# Fitting an antibody Fv to a cupin surface

A surface that mixes charged and nonpolar groups poses two problems at once. A binder must cover the nonpolar side chains closely, yet every charge or backbone group that it screens from water needs a new partner. The site considered here, on a cupin from Lachnospiraceae, was such a surface.

Target sequence: MKKYSWDGKKGFGVFEESGQWRIAHHVYEETVNGMAAAGTWGIHRDSDEVFVLIRGSAALAVKGAEEDGRMSVFQLEKKQIYMVEAGEPHILILKEDTEVLVIENRNMDNSVKFAAQPEEKEKIETFMKGDIVA

Starting Fv: VH: EVQLQQPGPVLVKPGASVRMSCKASGYTSTTYNMNWVKQSHGKSLEWIGIISTNFPQPKYNQKFKGKATLTVDTSSSTAYMELNSLTSEDSAVYYCTRRRWDFEQNERLVYWGQGTSVTVSS VL: DVVLTQTPLSLPVNIGDQASISCKSTKSLLHYGLVDFFDWYLQKPGQSPQLLIYLASNRKSGVPDRFSGSGSGTDFTLKISRVEAEDLGVYYCFQDLYGPTFGSGTKLEIK

Predicted starting complex, target first:
């Protein structure tokens, strides 16, 4: 039995690799996973990626499978498990004081990053501001 | 810089098997992905398959299932391909190739070995 | 399997000419309306293939700006604005959205 504790290090990190998968995390860091970094789609072709909100507030943007790719933005809820499937474009956006657990394959070699369009960035920004005003 | 070293030319008899290596250097990741590509003389490139430390079962182009067997030895950073039941149609140059390990760039098949020439002589 | 059809198969040119190579795919290579999983490679005489253009239109670092890739979905084009002697060789298109396949090749050669 192994136990891992959050150590307060910001950004993305890996707790452990086990067989073909790994336990990782995001801790808020504006330039890595905050709104300032919300301009780049990630695509992992060989891995699903699981997100679990541990504390704070985070959003997940995804694109649909249609040719023109419909964008959706979701607020992560506690006690919910979100899985981005292999090949699915996504952006994870954290607010301050936020921690997210990540489970994925240990080999992320077959991944690409691609710039979001200005209107896509604006949609994410509007969504994140709406959460604050509530 | 990643470099891929392949052995020099080999001459083999019909019906035999051949196993060729691809040794990587400059590789710092614990993961290992290697593609293999065939080029017959005067013809196009054909993708044979890929082997990954993440997935112990190689993936093959259907055309090469039963012909090629891909393995990897991560302790020596060496990938292997074995071709069985050789015929004159297997005479070709065989390349190993892989993508960038750092993912800073979206570049695929950027590192290539110099190729191993296989000649099947009847 | 996805078939990539290149035209022309042979392209004789003079140094300084413009060159244009077409590659057509039997299936769309545009993933989620976001990115085409399509590359261009050059194989110079006696050498291994080398990457020129990745994801349809991006030049690999060190590739001269006289090379440009364009197109999306099923139709892709590689252009060379002014051919130089070092550009001679065989050009291959490539896709890996599906099981990876190469085009048949286009030989760029001197008239």
């Amino acid at each position: 039995m192994k136990k891992y504790s959050w150590d307060g290090k910001k950004g993305f990190g890996v707790f452990e690799e086990s067989g073909q998968w790994r336990i990782a995390h995001h801790v808020y860091e504006e330039t890595v996973n905050g709104m300032a970094a919300a301009g780049t789609w990630g695509i992992h072709r060989d891995s699903d990626e699981v997100f679990v909100l541990i504390r704070g507030s985070a959003a997940l943007a995804v694109k649909g499978a249609e040719e023109d790719g419909r964008m959706s933005v979701f607020q992560l809820e506690k006690k919910q498990i979100y899985m981005v499937e292999a090949g699915e474009p996504h952006i994870l956006i954290l607010k301050e004081d936020t921690e997210v657990l990540v489970i994925e394959n240990r080999n992320m070699d077959n991944s690409v990053k691609f710039a979001a369009q200005p209107e896509e960035k604006e949609k994410i920004e509007t969504f994140m501001k709406g959460d604050i005003v509530a | 810089e990643v470099q891929l070293q392949q052995p020099g030319p080999v001459l083999v008899k019909p019906g035999a098997s051949v196993r060729m290596s691809c040794k990587a250097s400059g590789y710092t990741s614990t993961t290992y992905n290697m593609n293999w590509v065939k080029q017959s003389h005067g013809k196009s490139l054909e993708w044979i398959g890929i082997i990954s430390t993440n997935f112990p079962q190689p993936k093959y182009n259907q055309k090469f299932k039963g012909k090629a067997t891909l393995t990897v030895d991560t302790s020596s950073s060496t990938a292997y391909m074995e071709l069985n039941s050789l015929t004159s149609e297997d005479s070709a140059v065989y390349y190993c190739t892989r993508r960038r390990w750092d993912f800073e760039q979206n570049e695929r098949l950027v590192y290539w070995g110099q190729g191993t020439s296989v000649t099947v002589s009847s | 399997d996805v078939v990539l059809t290149q035209t022309p198969l042979s392209l004789p040119v003079n140094i300084g000419d413009q060159a244009s190579i077409s590659c057509k795919s039997t299936k769309s290579l545009l993933h989620y309306g976001l990115v085409d999983f399509f590359d261009w490679y050059l194989q110079k005489p006696g050498q291994s293939p080398q990457l020129l253009i990745y994801l349809a239109s991006n030049r690999k670092s060190g590739v001269p700006d006289r090379f440009s890739g364009s197109g999306s979905g099923t139709d892709f084009t590689l252009k060379i604005s002014r051919v130089e002697a070092e550009d001679l060789g065989v050009y291959y298109c490539f896709q890996d959205l599906y099981g990876p396949t190469f085009g048949s090749g286009t030989k760029l050669e001197i008239k």

All structures and binding outcomes described here were computed by a model, and none was measured. HC and LC mark residues of the binder's heavy and light chains, numbered sequentially along each chain rather than by an antibody convention. Each candidate carried one replacement and was compared with the running best from which it was made.

In the starting model, the HC loops gathered around target N107 and D109, with HC R98 forming a salt bridge to D109. The first LC loop, CDR-L1, covered a patch that included target W41, I43, P89 and F114, while LC D96 paired with target R45.

## CDR-H3 and the CDR-L1 glycine

The first candidate, HC R108A, removed a CDR-H3 arginine that lay close to another positive charge, target R45. The replacement was predicted to be harmless but no help, and the starting design remained the running best. Alanine made no lasting contact with the target. Elsewhere, small gains at target Q20 and K113 came with a rearranged contact between HC N33 and target D109. Relieving the charge repulsion was apparently not enough by itself.

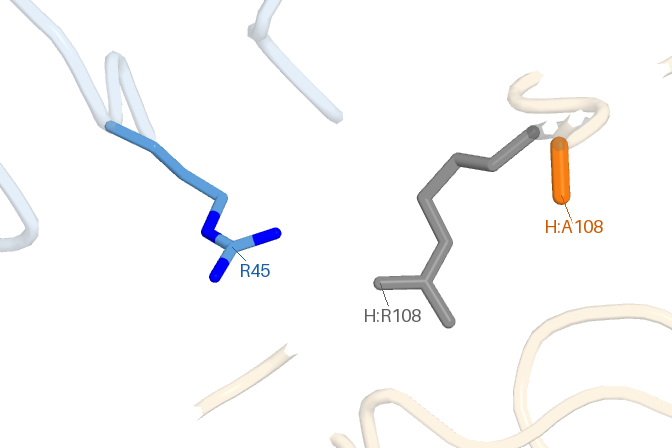
HC R108A beside target R45, with the old side chain in gray, the new one in orange and the target residue in blue. These views use one predicted model apiece and draw its polar contacts as dashes; the text goes by what most predictions agree on, which may be fewer bonds.

LC G33T added a side chain to a CDR-L1 glycine that only grazed target E67. Computed binding went down sharply, and the candidate was discarded. The complex could not be modelled with confidence, so no contacts could be read from it. One possibility is that threonine, which branches right next to the backbone, was incompatible with the shape of this loop.

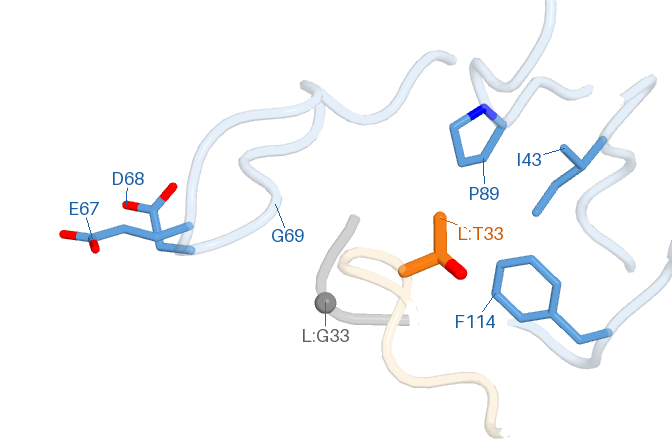
LC G33T, shown with target I43, E67, D68, G69, P89 and F114.

HC R108Q returned to the arginine near target R45, this time substituting a neutral amide. Predicted binding was much stronger, and this candidate became the running best. The glutamine itself merely brushed target V112, but its loop engaged differently. HC R100 settled against target D109, while HC W101 formed a backbone-to-backbone hydrogen bond with D109 and rested on target S111. In exchange, HC N33 let go of D109, and HC N106 lost its hydrogen bond to the backbone of target K113. Alanine had also removed the charge, so the gain probably depended on glutamine supporting this new arrangement of CDR-H3.

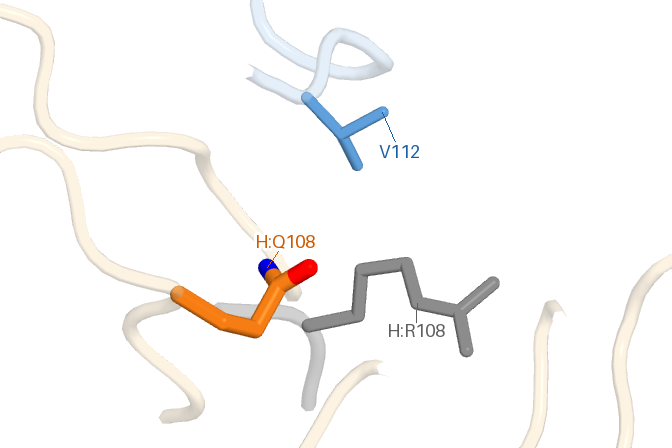
HC R108Q near target V112, with the old binder laid onto the new pose.

## The light chain over the nonpolar patch

LC Y32I replaced a CDR-L1 tyrosine that spread across target K63, G64, A65, G87, E88 and P89, and whose backbone hydrogen-bonded to K63. The candidate scored below the running best. Isoleucine reached only A65 and P89, and nearby LC L34 lost touch with target W41, although HC N54 gained a contact with target R106. A short, branched side chain seemed unable to cover a surface that suited a broad, flat ring.

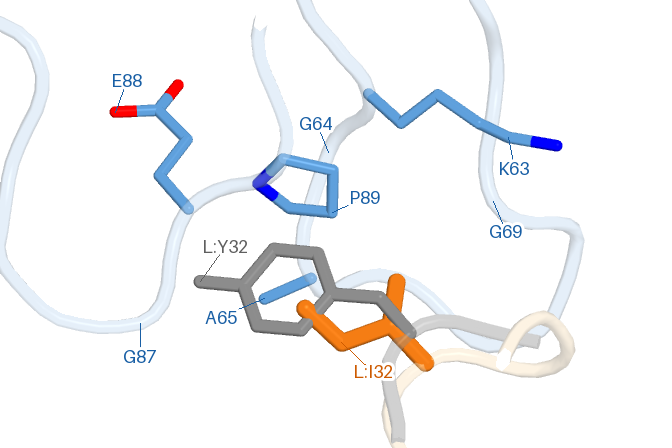
LC Y32I among target K63, G64, A65, G87, E88 and P89.

In CDR-L2, LC L55W enlarged a leucine that rested against target V112. The replacement was predicted to diminish binding and was not kept. Tryptophan touched both V112 and target F114, but HC R100 and W101 lost their recently acquired contacts, while HC R99 and N106 regained their starting hydrogen bonds to the target backbone. The bulky ring may have gained its local contact at the cost of the more favorable CDR-H3 arrangement.

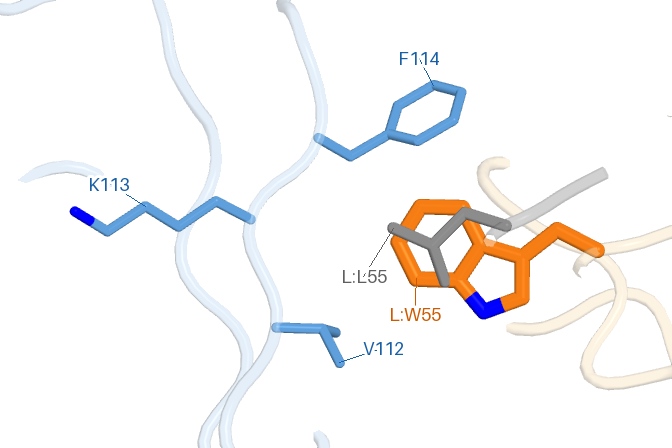
LC L55W beside target V112, K113 and F114.

LC H31Y altered a CDR-L1 histidine that lay against target G87 and hydrogen-bonded to its backbone. Computed binding went up, and the replacement joined HC R108Q in the running best. Tyrosine preserved both interactions and also reached target I43, although its neighbor LC Y32 withdrew from target G87 and E88. The longer ring probably helped by covering nonpolar surface without sacrificing the hydrogen bond.

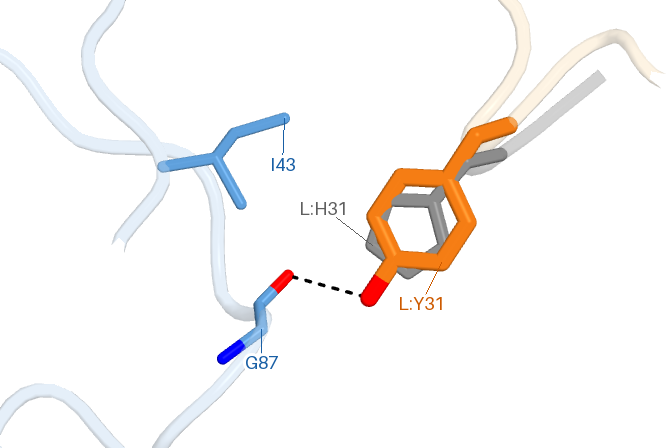
LC H31Y with target I43 and G87.

## In and around CDR-H3 and the light-chain loops

HC R99A truncated a CDR-H3 arginine that, in the running best, made only glancing contact with target D109. This was predicted to be very harmful, so the arginine stayed. Alanine found no steady partner, HC W101 lost its backbone hydrogen bond to D109, and HC F103 came away from target M108. New hydrogen bonds from HC T31, N33 and N54 did not compensate. The arginine probably helped to organize its loop, a role that its direct contact with the target would not reveal.

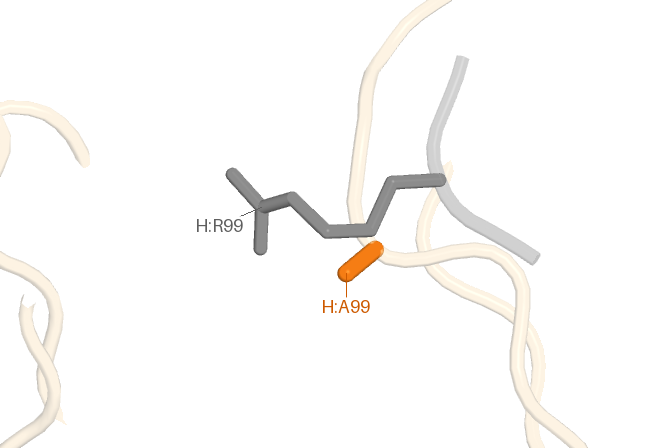
HC R99A, with no target residue close enough to be drawn.

LC G33Q revisited the CDR-L1 glycine, which now lay just within reach of target K63. Predicted binding was essentially unchanged, and the running best kept its glycine. Glutamine touched K63 just as lightly. Since this longer side chain was tolerated, the earlier result with threonine more likely reflected branching near the backbone than a simple lack of room.

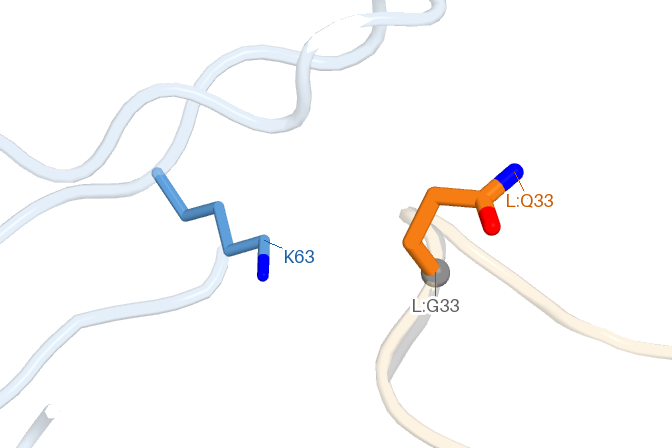
LC G33Q next to target K63.

At the end of CDR-L1, LC F38L changed a phenylalanine that had no persistent contact with the target. The candidate scored about level with the running best and was not adopted. Leucine made no such contact either, and it presumably filled the ring's place within the Fv adequately.

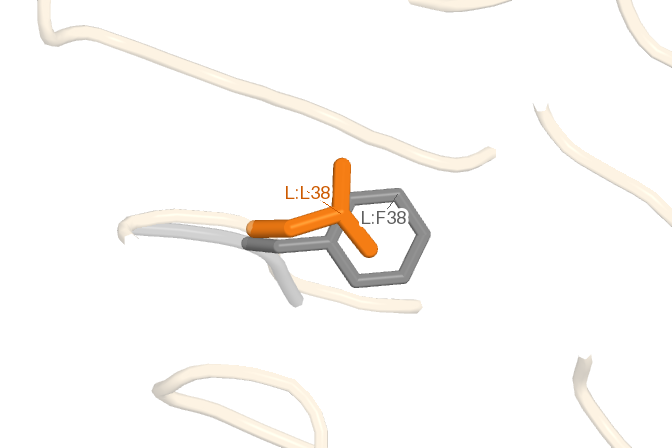
LC F38L, with no target residue near enough to be shown.

LC L55I exchanged the CDR-L2 leucine against target V112 for its isomer. Computed binding held steady, and leucine was retained. Isoleucine made the same contact with V112. Taken with the tryptophan result, this suggested that moderate size mattered more here than exact shape.

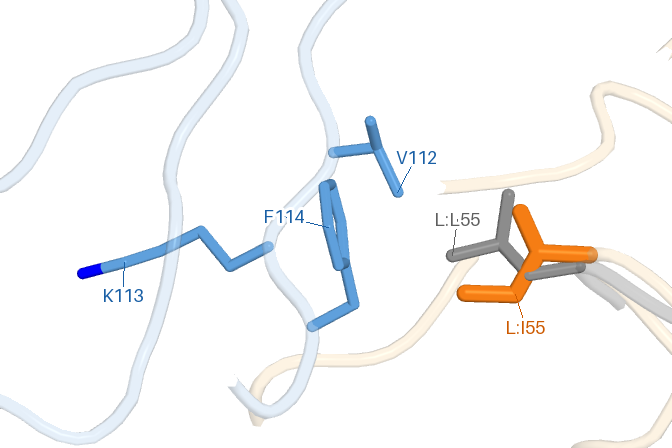
LC L55I beside target V112, K113 and F114.

LC L34F put a ring in place of the CDR-L1 leucine nestled among target W41, K63, P89 and F114. Predicted binding was weaker, and the candidate was set aside. Phenylalanine kept all of those partners and added target I43, so the contacts alone did not explain the loss. The rigid ring may have fitted the space less comfortably, since touching more residues need not mean fitting them better.

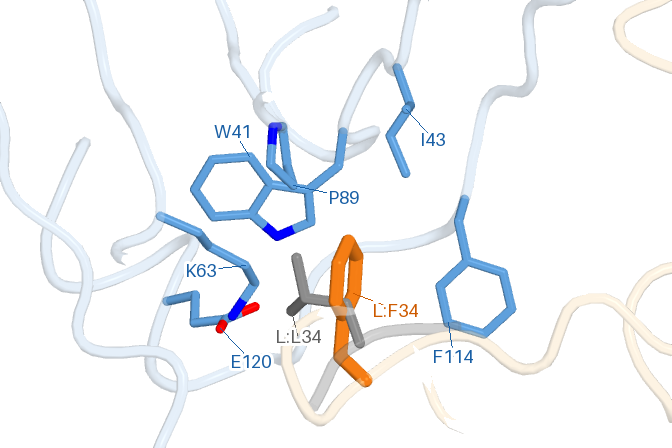
LC L34F among target W41, I43, K63, P89, F114 and E120.

## CDR-H2 and the polar loops

HC F55L shortened a CDR-H2 phenylalanine that leaned on target Q20. The replacement was predicted to be harmless, but it offered no advantage and was not carried forward. Leucine had no stable contact with the target, which implied that the ring's contact with Q20 contributed little.

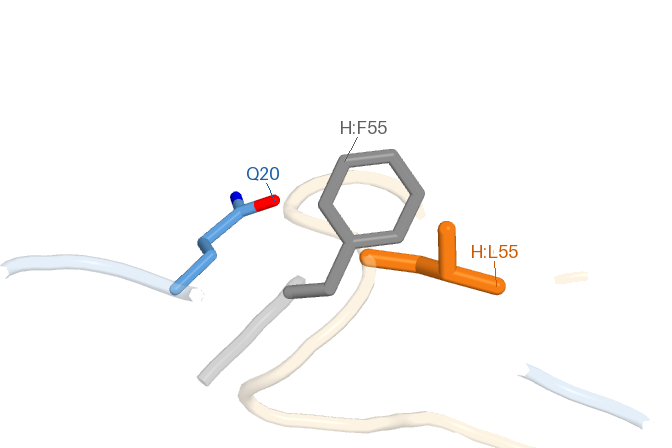
HC F55L near target Q20.

## The CDR-L1 and CDR-H2 flanks

LC Y32E placed a negative charge where the tyrosine lay across target K63, G64, A65 and P89. Computed binding went down, and the tyrosine was kept. Glutamate touched only A65 and formed no salt bridge with K63, while LC L34 again lost target W41. Both a nonpolar and a charged replacement had now given up much the same surface, pointing to the ring's breadth as the likely requirement.

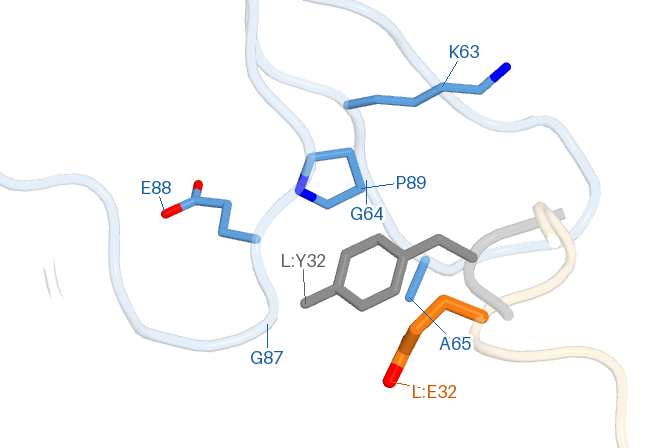
LC Y32E with target K63, G64, A65, G87, E88 and P89.

HC T53E introduced the same charge in CDR-H2, at a threonine that had no steady partner on the target. The replacement was predicted to boost binding, and the candidate became the running best. Glutamate formed a salt bridge with target R106, lay against and hydrogen-bonded to target N107, and bonded through its backbone to target Q20. Around it, HC T30 gained a hydrogen bond to R106 and the backbone of HC Y32 gained one to N107. HC N33 switched from N107 to target D109, and HC F55 left Q20. The longer, acidic side chain probably reached a complementary charge and helped a wider polar network to form.

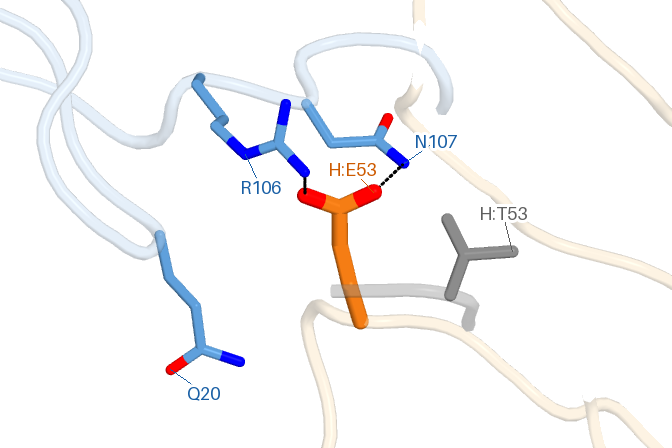
HC T53E with target Q20, R106 and N107, the old binder laid onto the new pose.

## The assembled interface

The best design overall combined HC T53E/R108Q with LC H31Y. Its predicted binding was far stronger than that of the starting Fv, and its interface was modelled with confidence.

Final Fv: VH: EVQLQQPGPVLVKPGASVRMSCKASGYTSTTYNMNWVKQSHGKSLEWIGIISENFPQPKYNQKFKGKATLTVDTSSSTAYMELNSLTSEDSAVYYCTRRRWDFEQNEQLVYWGQGTSVTVSS VL: DVVLTQTPLSLPVNIGDQASISCKSTKSLLYYGLVDFFDWYLQKPGQSPQLLIYLASNRKSGVPDRFSGSGSGTDFTLKISRVEAEDLGVYYCFQDLYGPTFGSGTKLEIK

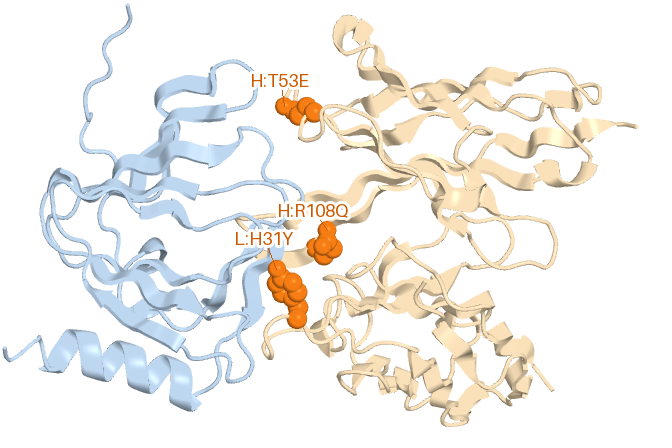
The whole final complex, with the target in pale blue, the binder in pale orange and the side chains that differ from the start as orange spheres.

Against the target's polar loops, the predictions favored complementary charges backed by hydrogen bonds, notably glutamate at HC 53 facing target R106. HC R98 paired with target D109 and LC D96 with target R45 in both the starting and final models, although neither was varied. In CDR-H3, the predictions favored arginine at HC 99 and glutamine at HC 108, apparently to position HC W101 and F103 along the target stretch from M108 to K113.

Over the nonpolar patch, they favored tyrosines at LC 31 and 32, leucine at LC 34, and leucine or isoleucine at LC 55. They argued against threonine at LC 33, alanine at HC 99, loss of the ring at LC 32, and bulky aromatics at LC 34 or 55. In these models, the target was best served by flat rings on its open surface, modest aliphatic side chains beside them, and polar partners for its charged loops.